# Fitting a minibinder to a leucine-rich helix of a DUF4398 protein

A lone alanine interrupts a stripe of leucines on the target, a bacterial DUF4398 domain-containing protein. It leaves a low spot in a helical surface edged by glutamates, lysines and an arginine.

The target sequence is: MIHKPLSLLRNLLPLAFLLALSGGVFAQEIGPAQEQDFMDGKNAMEAAQKAQAEKYAPEPLKQAQELLAMANEARSQKDSVKFSQASRLARAYAELAKATAELKAEEEKLALTQEELQKARTELDRLKKSSQ

The starting design, a 66-residue minibinder, is: SDNAAILARLNRQIAGVRRAIARVKAELDERDKPPGKRRLKALYEEHIDLLEQRADTQQIDIREEQ

Folding the sequences together gives this model.
Amino acid sequence: MIHKPLSLLRNLLPLAFLLALSGGVFAQEIGPAQEQDFMDGKNAMEAAQKAQAEKYAPEPLKQAQELLAMANEARSQKDSVKFSQASRLARAYAELAKATAELKAEEEKLALTQEELQKARTELDRLKKSSQ
Amino acid sequence: SDNAAILARLNRQIAGVRRAIARVKAELDERDKPPGKRRLKALYEEHIDLLEQRADTQQIDIREEQ
């Protein structure tokens, strides 16, 4: 059993971090983490399109597309904060579009089954009443 | 998943019943006989039952996605 004083080290890390809060720490460049945020947004957009969000959830899909465009503009202006924020928001809207599209596609399948069921019941009633 | 397998089986059964209905309807048009009408009623009853099962399964899928 190794009870390294991780909790003690964790307590000391916040104190050392506070001393390192001078301004340069918050100036972020576009690096691998921000590029991953963008890629996650693009991947979520592709997944929403595969779920037919153009048909079933066009509004959130359009929002995601606009936010990816905003992220591209922020990248060209080297605005890393806006790039990451727009990328993360684009991912959120794309995930919403995908989930909405999947639900509406399943609701459409159910509606078609219910329509066929009503038609079958109507035909059975006709057969029960005809030429008896 | 279990629901997908159930839906695939029901889709095959529904397609089969739909084809049987079409064949019996064609036969009735030729002959207009009581045995054919009884068979058609039985086929519609089976069709309704399968459609009800499919609707129930689809409803469960919708709930599980929510």

The binder lays its second helix along this stripe, across target L110, L117, A120, L124 and L127. Every residue numbered above 100 below belongs to the target. All structures here are predicted, and the effect of each substitution is inferred from the modelled interface rather than measured. Each variant is compared with its parent, the best design up to that point.

## 1. L40I

L40I decreases predicted affinity. Binder L40, on the second helix, rests against target L127 at one end of the stripe. Isoleucine is just as greasy but branches closer to the backbone, so shape may matter here. The variant has no reliable placement on the target to confirm that.

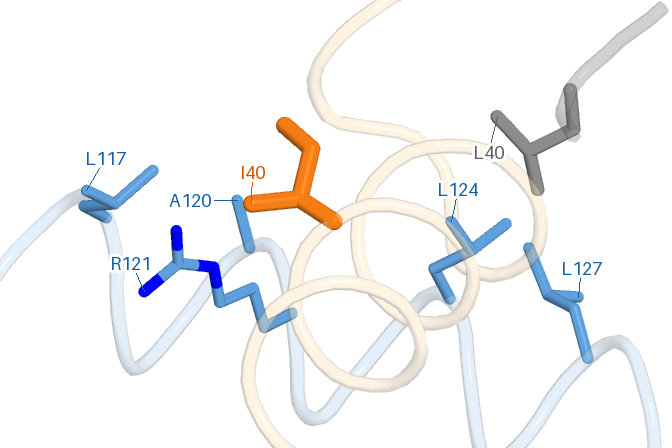
L40I overlaid on the parent's pose near target L124 and L127, with the old side chain gray, the new one orange and target residues blue. Each close-up shows one of several predicted models, with close polar atoms joined by dashes; the discussion ignores those that don't recur across predictions.

## 2. K41L

With K41L, predicted affinity is essentially unchanged, and the parent stays. The binder's lysine already lies against target L124 and L127, presumably through its hydrocarbon stem. Leucine touches L127 and K128 instead, which looks like an even exchange.

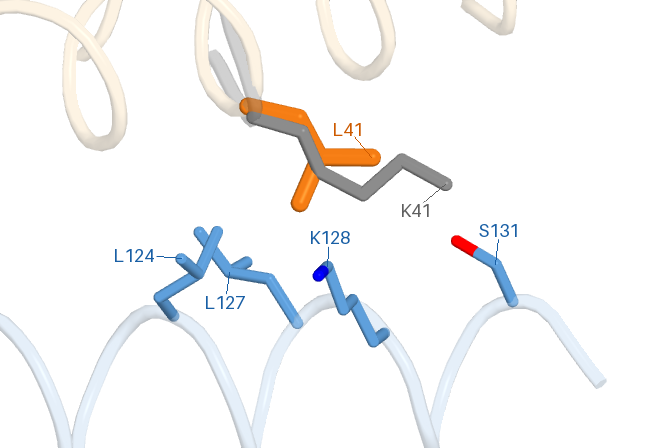
K41L beside target L124, L127, K128 and S131.

## 3. Y44K, A55F and I62R

Together, Y44K, A55F and I62R lower predicted affinity. In the parent, binder Y44 covers target A120, E123, L124 and L127, A55 grazes L110 and T113, and I62 meets E106, E107 and L110. Charging two packing positions and enlarging a small one could each hurt, but the variant docks too uncertainly to interpret, and no single substitution can be blamed.

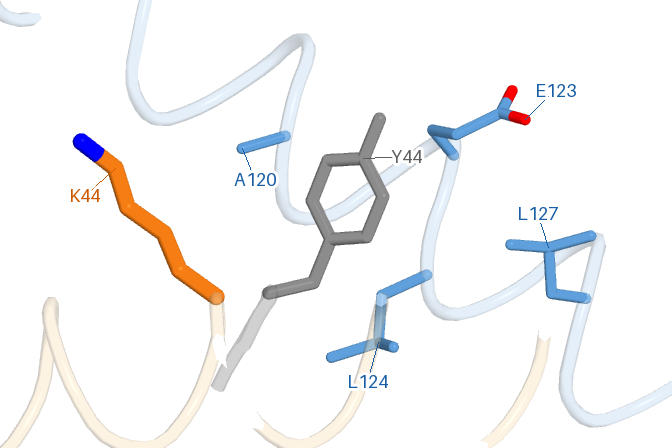
Y44K with target A120, E123, L124 and L127.

## 4. I62Y

Predicted affinity decreases with I62Y alone. The binder's isoleucine fits against target E106, E107 and L110, whereas the tyrosine variant yields no trustworthy complex. A large, rigid ring is probably hard to accommodate where a compact aliphatic group sits.

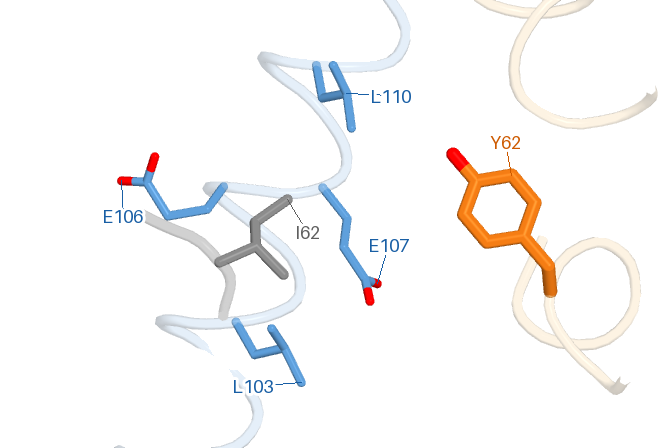
I62Y superimposed on the parent's pose, near target L103, E106, E107 and L110.

## 5. A55L

A55L reduces predicted affinity. Binder A55 only brushes target L110 and T113, which might suggest a cavity waiting to be filled. Yet the leucine variant finds no convincing position on the target, so the gap may be too shallow for it.

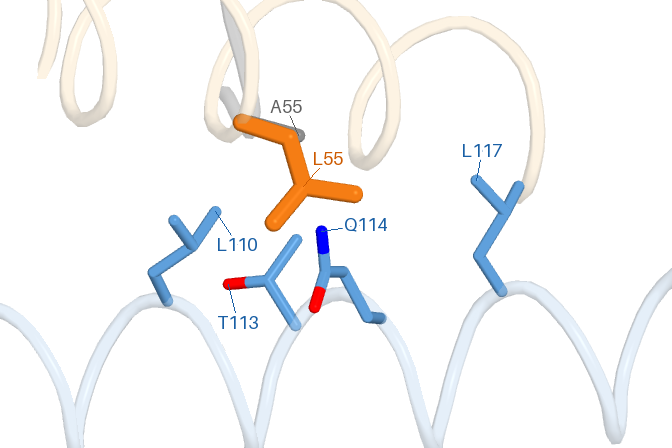
A55L laid onto the parent's pose, facing target L110, T113, Q114 and L117.

## 6. E65L

E65L brings a large increase in predicted affinity, and this variant becomes the parent. Binder E65, at the end of the second helix, holds a negative charge close to target E106. Leucine instead packs against E102, L103 and E106. Nearby, binder Q58 gains contact with target K109, and binder Q66 with L103. The likely explanation is that one substitution both removes a repulsion and extends the nonpolar interface, although the two effects cannot be separated.

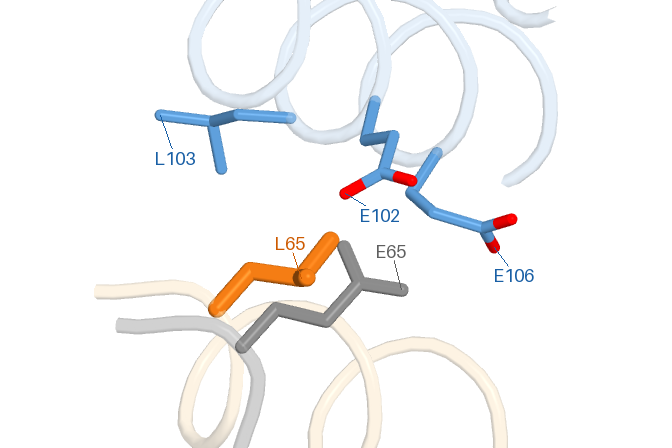
E65L with target E102, L103 and E106.

## 7. H47L

Predicted affinity increases with H47L, which is carried forward alongside E65L. Histidine and leucine at binder position 47 both only skim target A120, so direct contact does not explain the gain. Binder R54 does acquire a salt bridge to target E116. Leucine favors helices and may steady this segment, but that is conjecture.

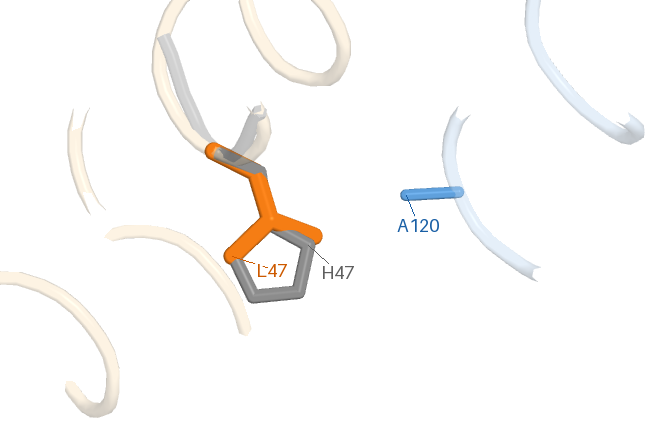
H47L opposite target A120.

## 8. L40K

L40K sharply decreases predicted affinity. Where binder L40 contacts target L127, the lysine lies against L117, because the binder has shifted on the target. The salt bridge from binder R18 to target E116 disappears, and binder K41 loses both its packing with K128 and its hydrogen bond to S131. Taken with L40I, this suggests that leucine here helps hold the helices in register.

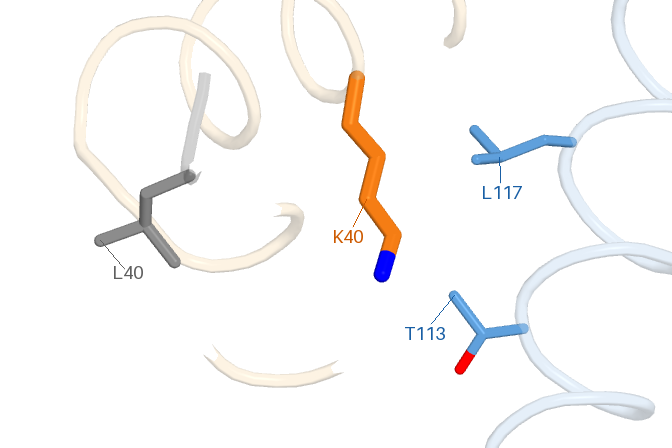
L40K near target T113 and L117, with the parent binder laid onto the new pose.

## 9. Q59I

Q59I leaves predicted affinity about where it is and is not kept. Both side chains at binder position 59 lean on target L110, while binder L65 loses its contact with L103 in the variant. Added hydrophobicity beside a target leucine brings no net benefit here.

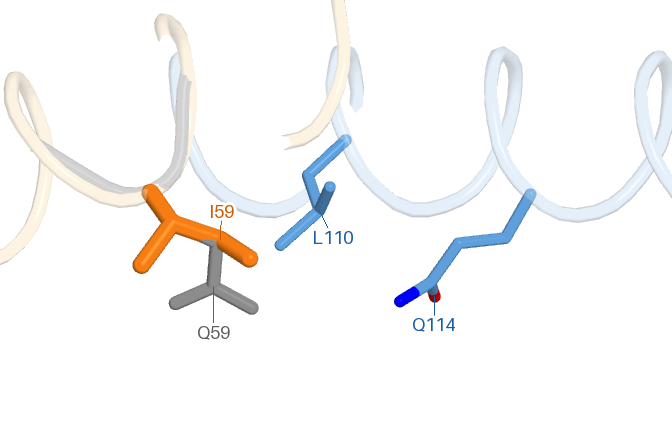
Q59I next to target L110 and Q114.

## 10. A55V

Predicted affinity holds steady with A55V, so the parent retains alanine. Valine turns the glancing approach to target L110 and T113 into proper packing. Binder R54 also settles against T113, but binder Q58 loses touch with K109. There appears to be room for valine, though no reward for filling it.

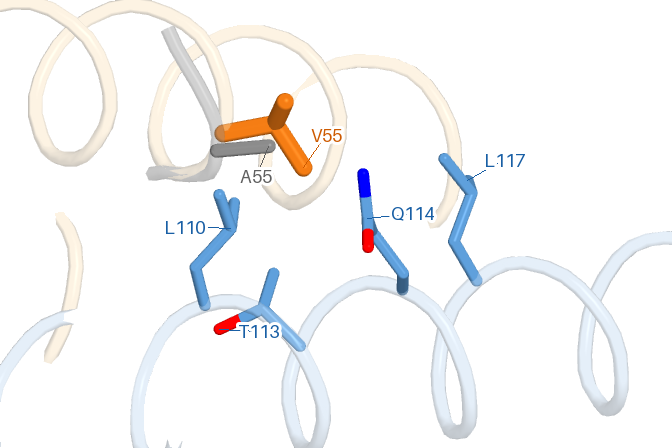
A55V among target L110, T113, Q114 and L117.

## 11. Q58D

Q58D causes a large decrease in predicted affinity. Binder Q58 lies across target K109 and L110 and hydrogen-bonds to T113. Aspartate might seem a good partner for the lysine, but it is shorter and lacks the amide's hydrogen-bond donor. Lost reach and hydrogen bonding are plausible causes, though the variant gives no dependable structure to inspect.

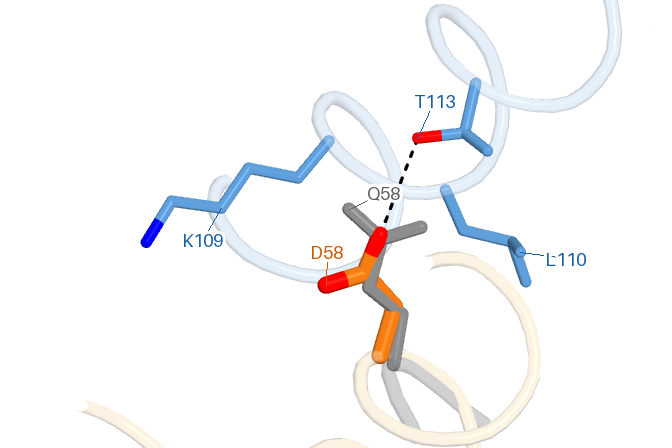
Q58D with target K109, L110 and T113.

## 12. R54H

Predicted affinity falls steeply with R54H. The binder's arginine hydrogen-bonds to target T113 and forms a salt bridge with E116, while histidine merely rests on T113. Binder Q58 also trades its packing on K109 for a hydrogen bond to that residue's backbone. A short, mostly neutral ring apparently cannot replace arginine's length and charge.

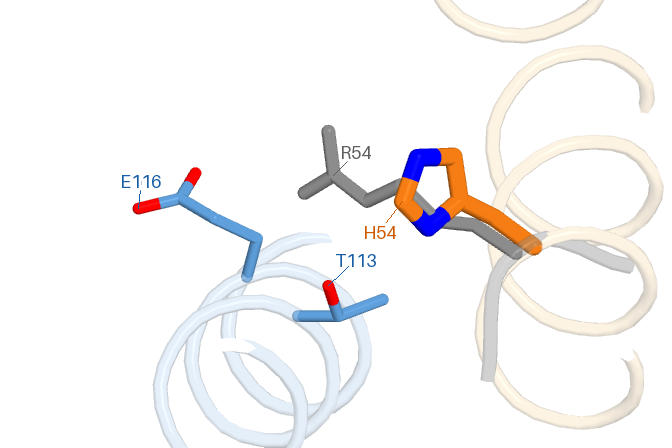
R54H beside target T113 and E116.

## 13. Y44T, I48Y and I62F

The combination of Y44T, I48Y and I62F greatly decreases predicted affinity, and its binding mode is uncertain. In the parent, binder I48 sits among target L117, A120, R121 and L124, with binder Y44 covering the adjoining stretch. Threonine would shrink that cover, tyrosine could crowd the low spot at A120, and phenylalanine puts a ring at 62, as I62Y does. Their separate costs are unknown.

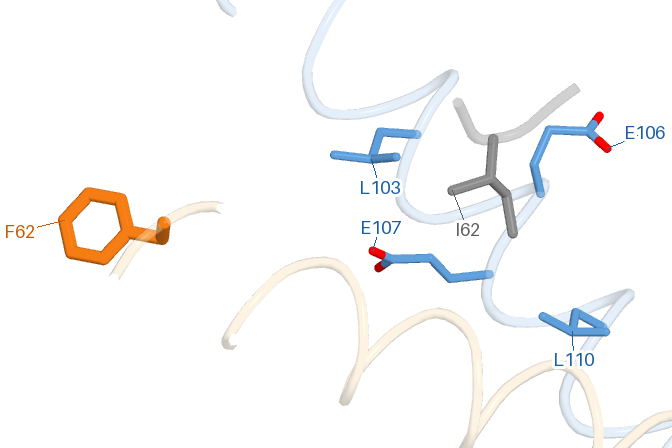
I62F overlaid on the parent's pose, near target L103, E106, E107 and L110.

## 14. Q59N

Q59N makes no appreciable difference to predicted affinity, and the parent stands. The shorter amide still reaches target L110, although binder K41 loses contact with K128 far away. With glutamine, isoleucine and asparagine performing alike, binder position 59 seems permissive.

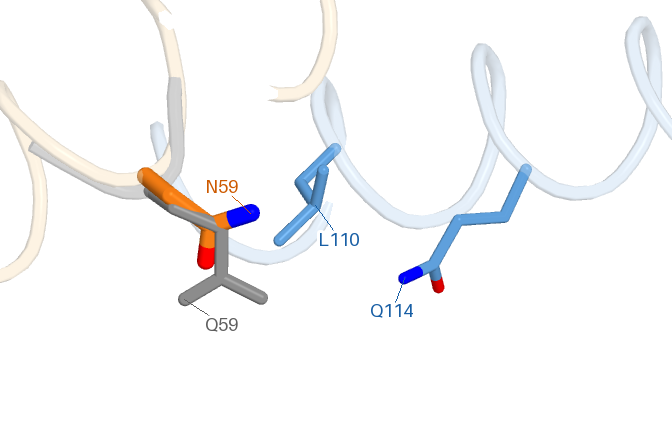
Q59N with target L110 and Q114.

## 15. L47I, E52F and I62S

Predicted affinity drops heavily when L47I, E52F and I62S are combined. Binder E52 normally touches target L117 and pairs with R121, a salt bridge phenylalanine cannot make. Serine at 62 offers little surface to target E106, E107 and L110, and isoleucine at 47 replaces a favorable leucine that hardly reaches A120. Any of these may contribute, and the modelled complex is too uncertain to say more.

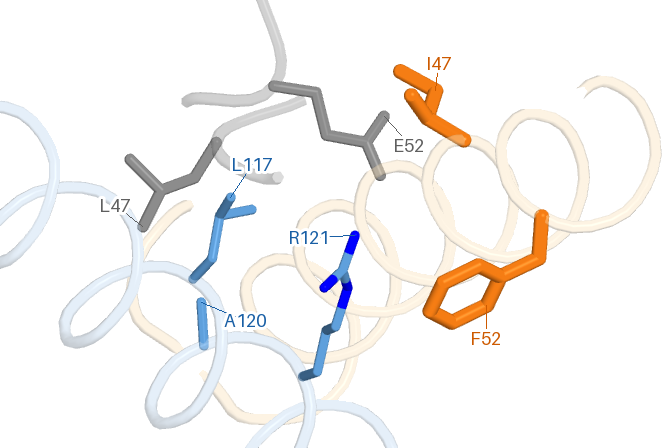
L47I and E52F superimposed on the parent's pose, facing target L117, A120 and R121.

## 16. D29A, K41I and E64A

D29A, K41I and E64A together increase predicted affinity, and all three pass into the new parent. Binder I41 keeps the lysine's contacts with target L124, L127 and K128 but gives up the hydrogen bond to S131. Binder E45 gains a salt bridge to K128, perhaps helped by the removal of a neighboring positive charge.

Binder positions 29, on the first helix, and 64, on the second, make no persistent target contact before or after, though alanine could stabilize either helix. Since K41L is neutral in an earlier background and K41I is never tested alone, the credit belongs to the set.

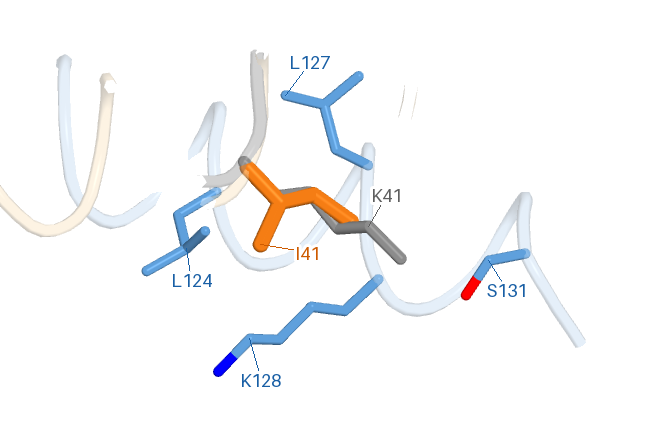
K41I beside target L124, L127, K128 and S131.

## 17. A55S

With A55S, predicted affinity stays level, and the substitution is not adopted. Serine exchanges alanine's faint contact with target L110 and T113 for a hydrogen bond to Q114, while binder L51 loses contact with T113. The new bond may simply offset that loss and the cost of taking a hydroxyl out of water.

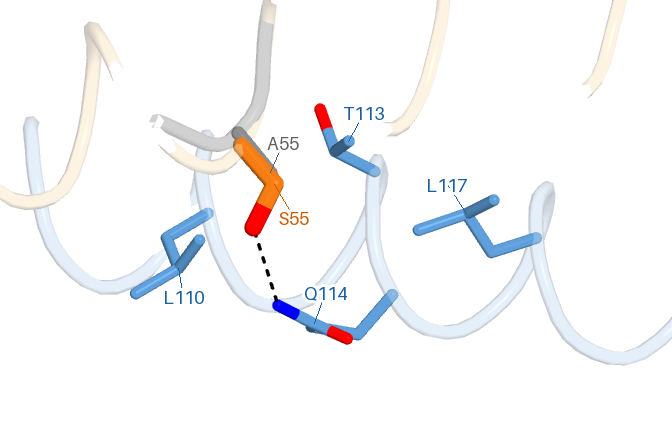
A55S with target L110, T113, Q114 and L117.

## 18. I62V

I62V has little effect on predicted affinity, leaving the parent in place. Valine at binder position 62 still meets target E106 and E107 but no longer reaches L110. That contact seems dispensable when the side chain remains compact and aliphatic.

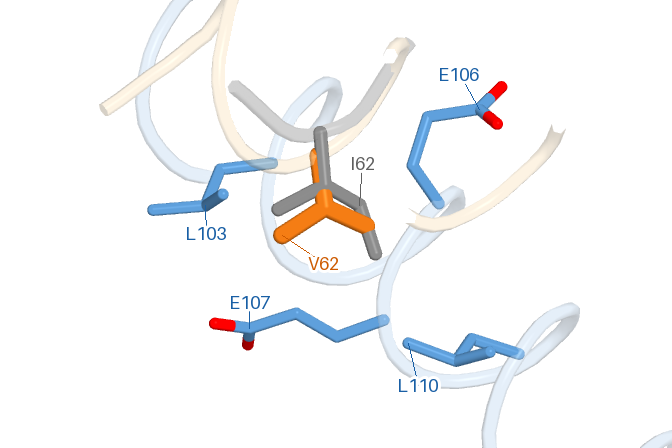
I62V near target L103, E106, E107 and L110.

## 19. I6T, R18E and I62V

Combining I6T, R18E and I62V decreases predicted affinity. Binder R18 reaches from the first helix to pair with target E116, and glutamate abolishes that bridge. Binder R54 also loses its bridge to E116, and binder Q59 and V62 both lack the parent's contacts with L110. Binder position 6 has no lasting target contact in either form. Because I62V alone is neutral, the charge reversal is the leading suspect, although an effect of I6T on the fold cannot be excluded.

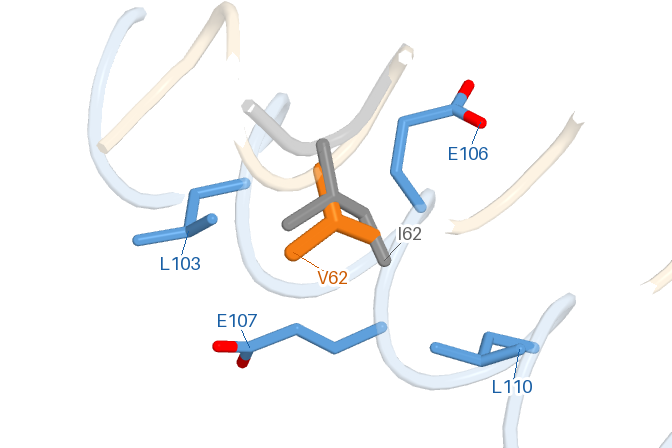
I62V in this combination, with target L103, E106, E107 and L110.

## What the predictions favor

The best design overall is variant 16, carrying D29A, K41I, H47L, E64A and E65L, with predicted affinity far above that of the start.

Its sequence is: SDNAAILARLNRQIAGVRRAIARVKAELAERDKPPGKRRLIALYEELIDLLEQRADTQQIDIRALQ

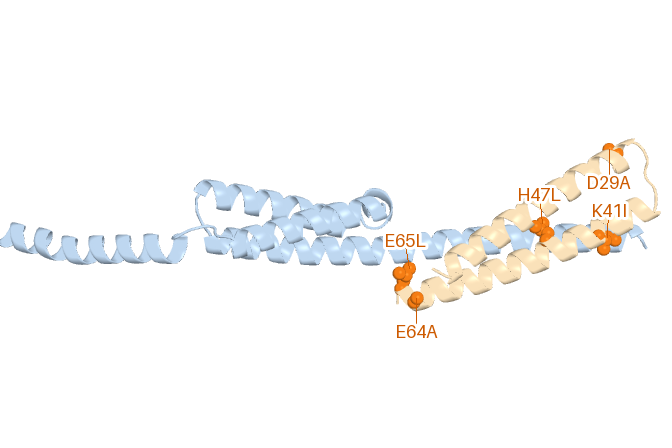
The whole final complex, with the target pale blue, the binder pale orange and the side chains that differ from the start as orange spheres.

The predictions favor a long helical face that follows the target's leucine stripe. Binder L40 and I41 cover the end around target L127, Y44 and I48 surround A120, and L51 meets L117. Leucine is preferred at 40 over both isoleucine and lysine. The case for an aromatic residue at 44 and an aliphatic one at 48 rests on their contacts and on combined substitutions only. At the other end, position 62 suits isoleucine or valine, and leucine at 65 does far better than a glutamate beside target E106. Leucine also beats histidine at 47, despite scant contact.

Along the edges, the models favor long polar side chains. Binder R54 and Q58 both hydrogen-bond to target T113, and the shorter replacement tested at each is very costly. Binder R18 and R54 complement target E116, while binder E52 and E45 pair with target R121 and K128, respectively. Binder position 59 is tolerant, and 55 accepts alanine, serine or valine.

The changes to avoid in the binder, on these predictions, are a side chain as large as leucine at 55, an aromatic ring at 62, lysine at 40, and acidic residues facing the target's glutamates.